Designing a small binder for a bacterial 5'-deoxynucleotidase

The target is a 5'-deoxynucleotidase from a Candidatus Saccharibacteria bacterium, or possibly one domain of it. Its site centres on a helical stretch of charged and nonpolar residues, which a 93-residue minibinder meets with its first and third helices.

Target sequence: MEKPTHEQVQGLIGEVVIPFYMVERDMLLPNMPEGRRRNENDAEHSWSVAMLACTLAPHIDEKLDVGLVAQFAIVHDLVEVFANDTSVWADSTALDSKENNEAKALEQLKQNFGHFPWLTETVEAYEAQESDEARYVRAIDKYIALCIRFMDGGEFYREKGITKHKFDKNLATHRVKAHGHKGVAEYYEAIRTLYEQHPEHFAPPSTRGQDTTA

Starting binder sequence: HLTKEEMEARAQQRNADTRAELREVVQEYGRELGITAAQIDGIIPEVLARYDEAVVEHRAQVPPEEDQGVPSSVYFDIVPVGLLAQVQANRNQ

A model of the two together, with the target as the first chain:
Amino acid sequence: MEKPTHEQVQGLIGEVVIPFYMVERDMLLPNMPEGRRRNENDAEHSWSVAMLACTLAPHIDEKLDVGLVAQFAIVHDLVEVFANDTSVWADSTALDSKENNEAKALEQLKQNFGHFPWLTETVEAYEAQESDEARYVRAIDKYIALCIRFMDGGEFYREKGITKHKFDKNLATHRVKAHGHKGVAEYYEAIRTLYEQHPEHFAPPSTRGQDTTA
Amino acid sequence: HLTKEEMEARAQQRNADTRAELREVVQEYGRELGITAAQIDGIIPEVLARYDEAVVEHRAQVPPEEDQGVPSSVYFDIVPVGLLAQVQANRNQ
């Protein structure tokens, strides 16, 4: 295997690593000190998924390769991040569907970083969702998001105007992904039950069509 | 102070709106999961039939004057049942 040049390594850092620090997720970090309130970035997210997925793996599925779980967690968000940024690389018809944008992002990643075979092969293997480890990491990704947002007592959902209706609607596809691993699905359903017990976490329903008291 | 006719009209409209929303959600999330348009078309009637059953069950348990419709946590859970089955079937191909 050829050694990368210094320019190739600098390109990886500048085009992949640093942008991950700069991409803010729509995920308010719970319990931050006053004046330091901020959203999670993609690097923090990837680390949190890796930590939880690797920690739980031996407890809920002994057959998982924990080393591969860690590798998938590190790269799992790369295609999605690049898909949000691919309009810079694509023509003016950037109204393409999410799945088309992700397919383009994966091909662009392979084209730009094909000289780093671990990176491109691992991203492709994750995106295929064909291994137990890939499906497990995606399931953990959906589970940890609910756990973290629960910890702020509903601050994020109320600020964003997320009603129980919109929350349940959004969960329909996330639940499919979380059930990609049976052991994780069990935890996912437990946190869903906890949300059912805490309707105060959500914004109130729309006032349209709602009669107010006189 | 709603009349019987007003309660039924609101229930009918609510159910129509929910059926339309469920169809839209199956279509959108089916595409996101890589399910074909033909497979999505096959899932939609099953989802809507399960919703219709949930409406019947809900009305049997709740007095008409208290009926606010099937809770969203119940009817949106119908969507992933059909989608999961299709995702697994496609994987096994």

All structures and binding outcomes here are computed, not measured. Each round edits the running best, initially the starting binder, and is compared with it. Edits are always in the binder, and the residues they touch are the target's.

The first round is S72G + F76Y + R91K, all in helix 3. S72 hydrogen-bonds to D168, F76 rests against H165, D168 and K169, and R91 lies beside the similarly charged R135. Do these edits strengthen binding? No, predicted binding gets much weaker, and no reliable complex emerges. Glycine cannot make serine's side-chain hydrogen bond, and tyrosine's extra hydroxyl may fit poorly, but their effects cannot be separated.

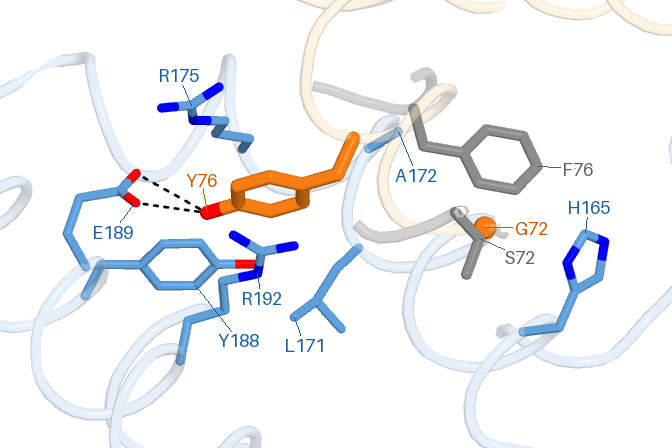
F76Y and S72G near target H165, A172 and R175, with old side chains gray, new ones orange and target residues blue. These views use one predicted model apiece and draw its polar contacts as dashes; the description keeps to bonds found in a majority of the models.

Next comes Y75R + L84V. Binder Y75 hydrogen-bonds to H165, while L84 sits against V176 and H179. Can you tell whether this pair compromises binding? Yes, binding is predicted to be badly compromised, with the binder's placement uncertain. Valine may be too short for its nonpolar contact, and arginine brings positive charge toward a lysine-rich surface.

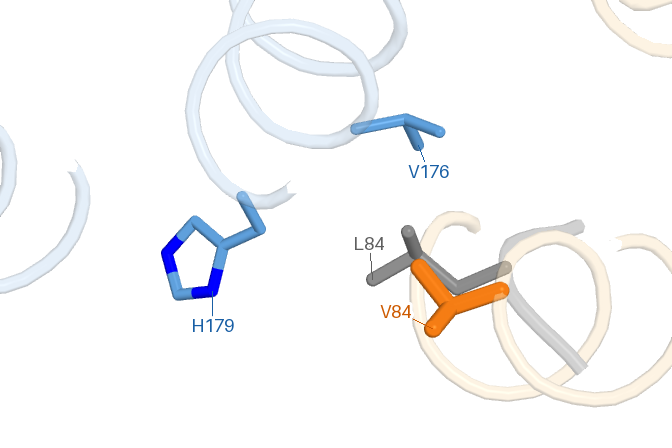
L84V beside target V176 and H179.

Round three tries P80G + L84F in helix 3, where P80 touches A172 and L84 meets V176 and H179. Is the interaction likely to be reinforced? No, it is likely undermined, and severely: no dependable arrangement is found. Glycine gives up packing surface and may loosen the helix, while phenylalanine may be too bulky to replace leucine.

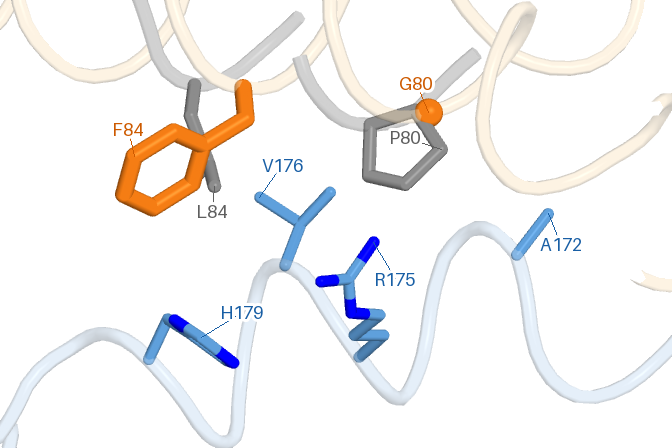
L84F and P80G with target A172, R175, V176 and H179.

L83Q + L84D changes neighbouring binder leucines that both lean on V176, with L84 also reaching H179. If these edits went in, would the complex be more or less stable? Far less stable, by prediction, and without a trustworthy structure. Polar and charged groups probably pay too much to shed water against a valine.

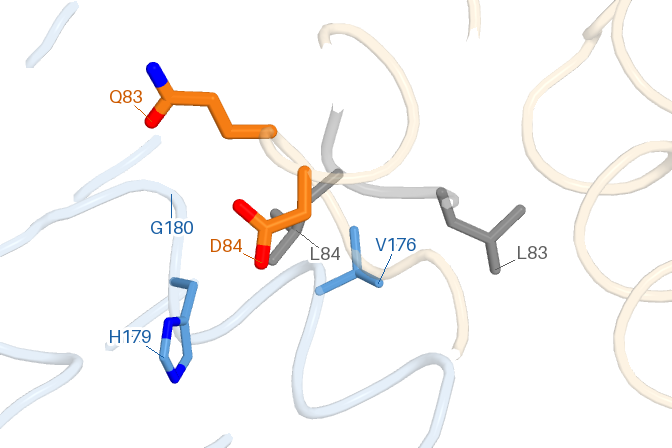
L84D and L83Q laid onto the earlier pose, near target V176, H179 and G180.

Binder D77 forms a salt bridge with R192, and R91 lies against R135. If we make D77E + R91E, do we lose affinity? Yes, predicted affinity falls. The longer E77 bridges both R175 and R192, but E91 only grazes R135, and binder Y29 loses its hold on the K169 backbone and on A172. Better charge matching apparently fails to offset the lost contacts.

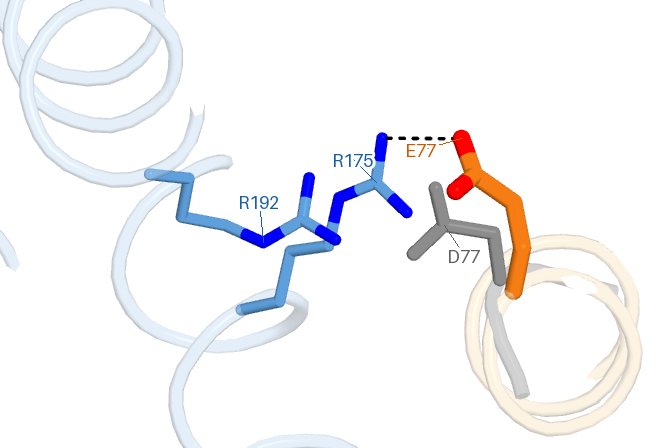
D77E with target R175 and R192.

Round six applies R10E + E21Q + Y29L to helix 1. R10 has no lasting contact, E21 hydrogen-bonds to H165 and pairs with K169, and Y29 bonds to the K169 backbone while covering A172 and T173. Might this variant be expected to bind more poorly? Yes, much poorer binding is expected, with no well-defined complex. Glutamine cannot form the salt bridge, a plausible cause, though the other edits may contribute.

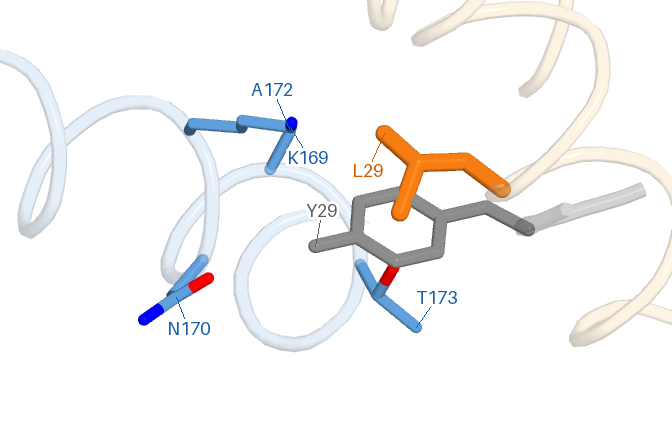
Y29L near target K169, A172 and T173.

In E32L + F76Y, binder E32 starts out paired with K177, and F76 lies on H165, D168 and K169. Does this combination strengthen binding? No, modelled binding is much weaker and the placement unreliable. Leucine offers the lysine no countercharge. F76Y has now appeared in two large setbacks, making it suspect, although it is never tested alone.

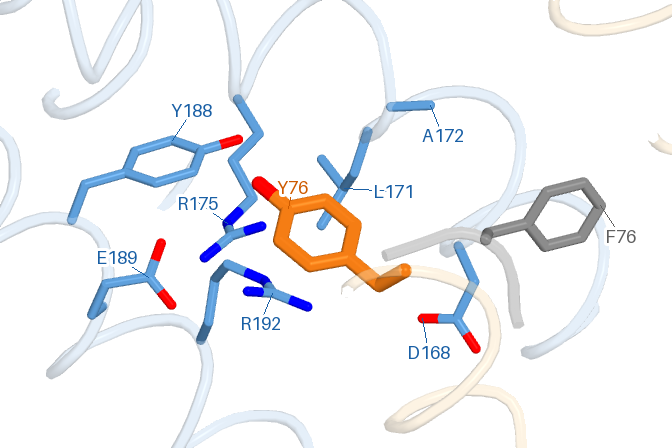
F76Y laid onto the earlier pose, near target D168, A172 and R175.

E32Q + S72K + Y75Q replaces the binder's partners for K177, D168 and H165, respectively. Would you say it compromises binding? Yes, heavily in the prediction, which settles on no convincing complex. Position 32 again loses its charge. Lysine could in principle pair with D168, but may be too long for the space serine occupies.

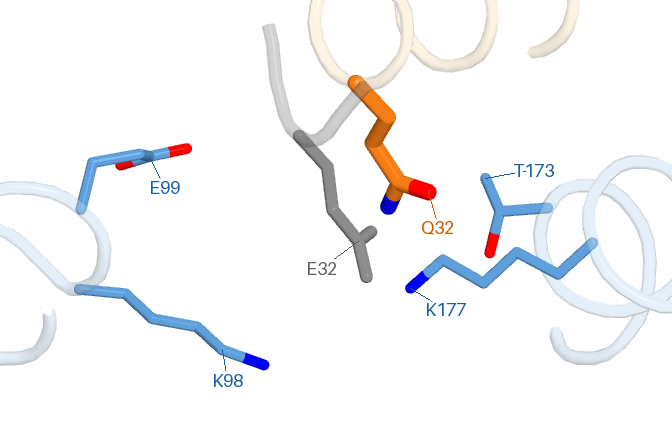
E32Q with target K98, E99, T173 and K177.

Round nine makes Q12E + L33P in helix 1. Q12 has no regular target contact, and L33 rests on V176 and K177. Is the interaction likely to be reinforced? Yes, likely reinforced, and this becomes the running best. E12 stays clear of the target, and P33 only brushes A128 and Q129. The binder shifts: its E24 takes over the K169 salt bridge from E21, while V25 and the Y29 hydrogen bond move from K169 to A172. Proline may reshape the helix, but the contacts do not clearly explain the gain.

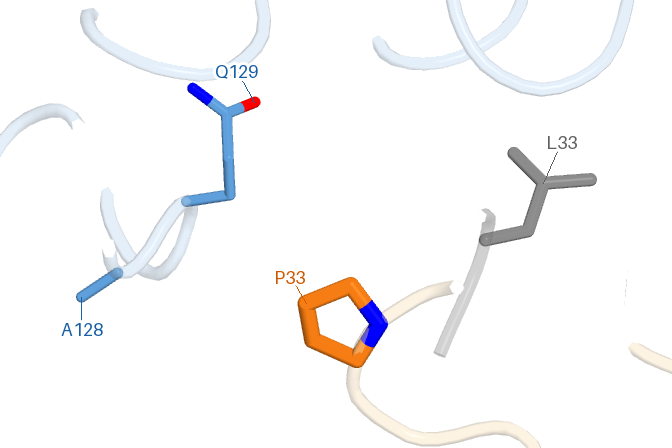
L33P near target A128 and Q129, with the old binder laid onto the new pose.

With Q12E + L33P carried forward, consider E21D + E24F + E28K. Binder E21 touches H165 and K169, E24 pairs with K169, and E28 rests on T173. Would these edits leave the complex more or less stable? Much less stable, as computed, with no credible binding position. Shortening one acid, removing another and reversing a third probably spoils the match to this positively charged surface.

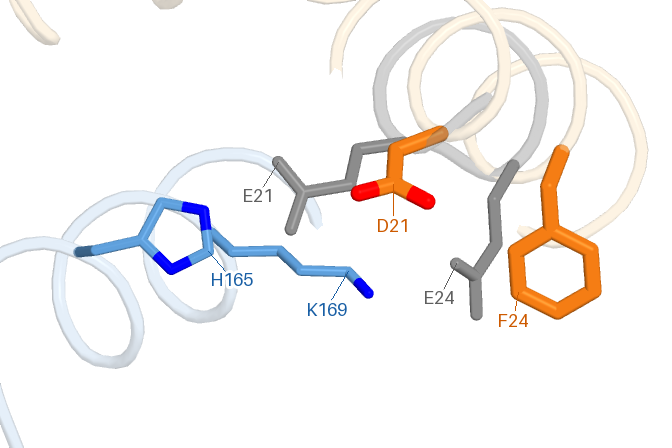
E21D and E24F laid onto the earlier pose, beside target H165 and K169.

H1Y + R10H alters the binder's opening loop, where H1 has no stable contact, and helix 1, where R10 skims Q210. If we make these edits, do we lose affinity? No, predicted affinity is about the same, and the running best stays. H10 settles against R208 and Y1 remains free. The binder shifts, gaining contacts through Y75 but losing some through S73 and F76, changes that may roughly cancel.

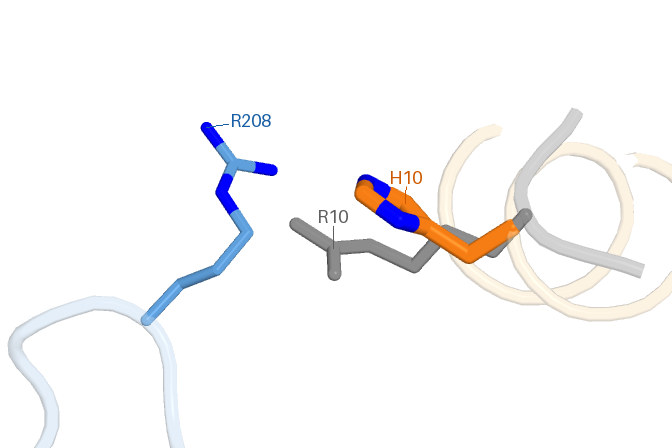
R10H beside target R208, with the old binder laid onto the new pose.

Round twelve is E28D + D41A. Binder E28 lies against T173, while D41, in helix 2, makes no consistent contact. Might this variant be expected to bind more poorly? Yes, far poorer binding is expected, and its position is left unresolved. Aspartate may lack the reach or helix preference of glutamate, or D41 may support the binder's own fold. The contacts offer little explanation.

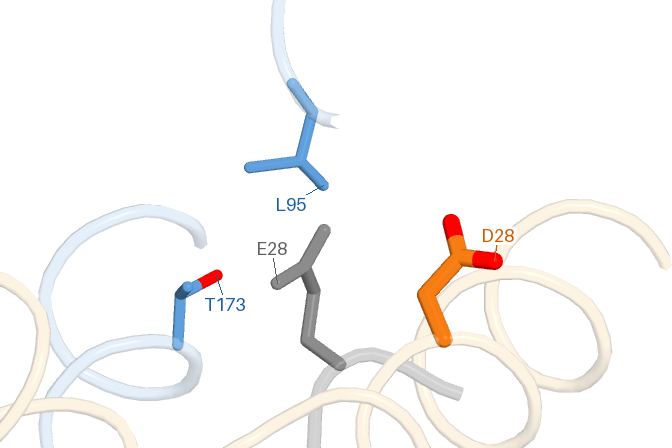
E28D laid onto the earlier pose, near target L95 and T173.

Now take Y29S + P80F. In the running best, Y29 bonds to the A172 backbone and covers T173 and V176, while P80 touches R175. Does this pair strengthen binding? Yes, predicted binding is much stronger, and both edits are carried forward. S29 only grazes A172 and T173, but F80 spreads across R175, V176 and H179. As the binder shifts, its E21 and V25 regain their earlier hold on K169. Shrinking one side chain may make room for the other's ring, and removing proline may steady helix 3. Neither edit can be credited alone.

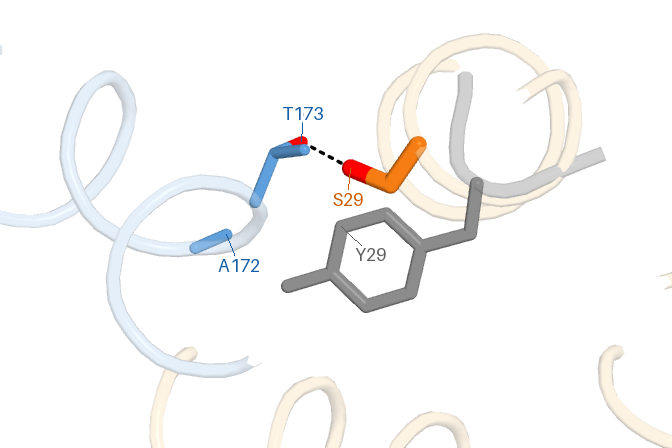
Y29S beside target A172 and T173, with the old binder laid onto the new pose.

R10E + E21K follows in helix 1. R10 lightly touches D211 and A214, and E21 hydrogen-bonds to H165 and pairs with K169. Can you tell whether binding is compromised? Yes, it is predicted to suffer greatly. The binder moves, E10 finds no partner, K21 ends up against A214, and V25 leaves K169. Repulsion between K21 and the target's K169 is a likely cause, consistent with every variant that replaces E21 faring badly, though always alongside other edits.

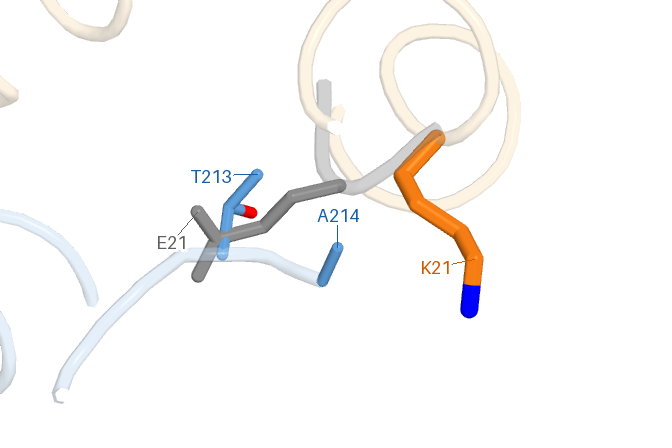
E21K near target T213 and A214, with the old binder laid onto the new pose.

Round fifteen tries R31K + P33L + Y75L. Binder R31 skims S97 and E99, P33 has no lasting contact, and Y75 hydrogen-bonds to H165. Is the interaction likely to be reinforced? Yes, likely reinforced, giving a new running best. With another shift, the restored L33 nestles against T173, V176 and K177, while K31 is free and L75 hardly reaches H165. The added nonpolar packing may drive the gain, and the tyrosine's hydrogen bond appears dispensable here.

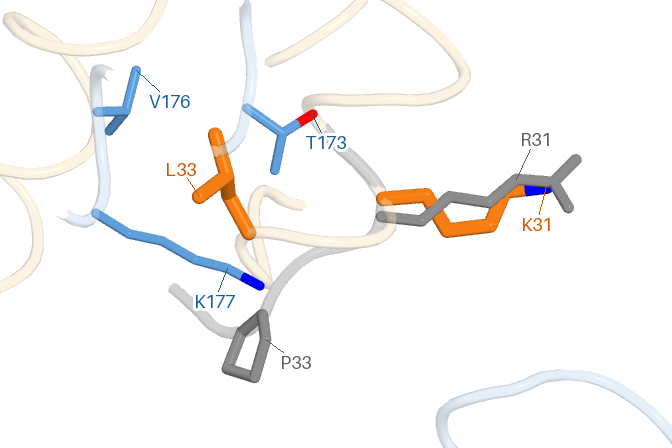
P33L and R31K with target T173, V176 and K177, the old binder laid onto the new pose.

This design is the best overall, with a confidently modelled interface and much better predicted binding than the start. It carries Q12E + Y29S + R31K + Y75L + P80F, with position 33 back to leucine.

Final binder sequence: HLTKEEMEARAEQRNADTRAELREVVQESGKELGITAAQIDGIIPEVLARYDEAVVEHRAQVPPEEDQGVPSSVLFDIVFVGLLAQVQANRNQ

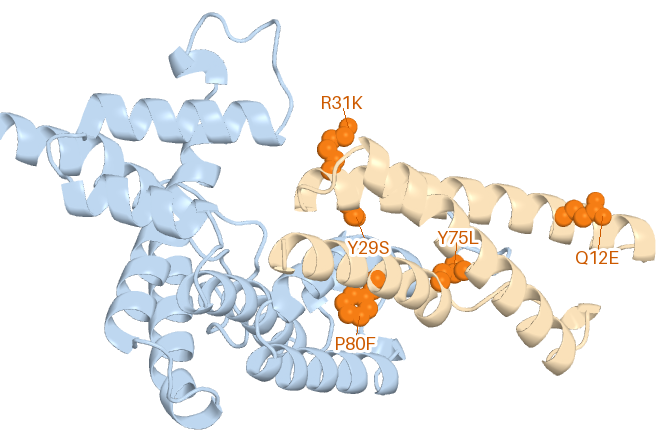
The whole final complex, with the target pale blue, the binder pale orange and side chains that differ from the start as orange spheres.

For this target, the predictions favor acids facing its basic residues: binder E21 at H165 and K169, E32 at K98 and K177, and D77 at R175. They favor nonpolar cover for the target's V176 and H179, supplied by binder L33, F80, L84 and V87, with V25 on K169 and F76 across H165, D168 and K169. Small polar residues suit positions 29 and 72, hydrogen-bonding to the target's T173 and D168, with S29 favored in the company of F80.

The predictions argue against replacing binder E21, E28 or E32, swapping S72 for glycine or lysine, putting tyrosine at 76, and resizing L84 or making the 83 and 84 pair polar. These warnings all come from combined edits, so they are stronger evidence about the combinations than about any single position.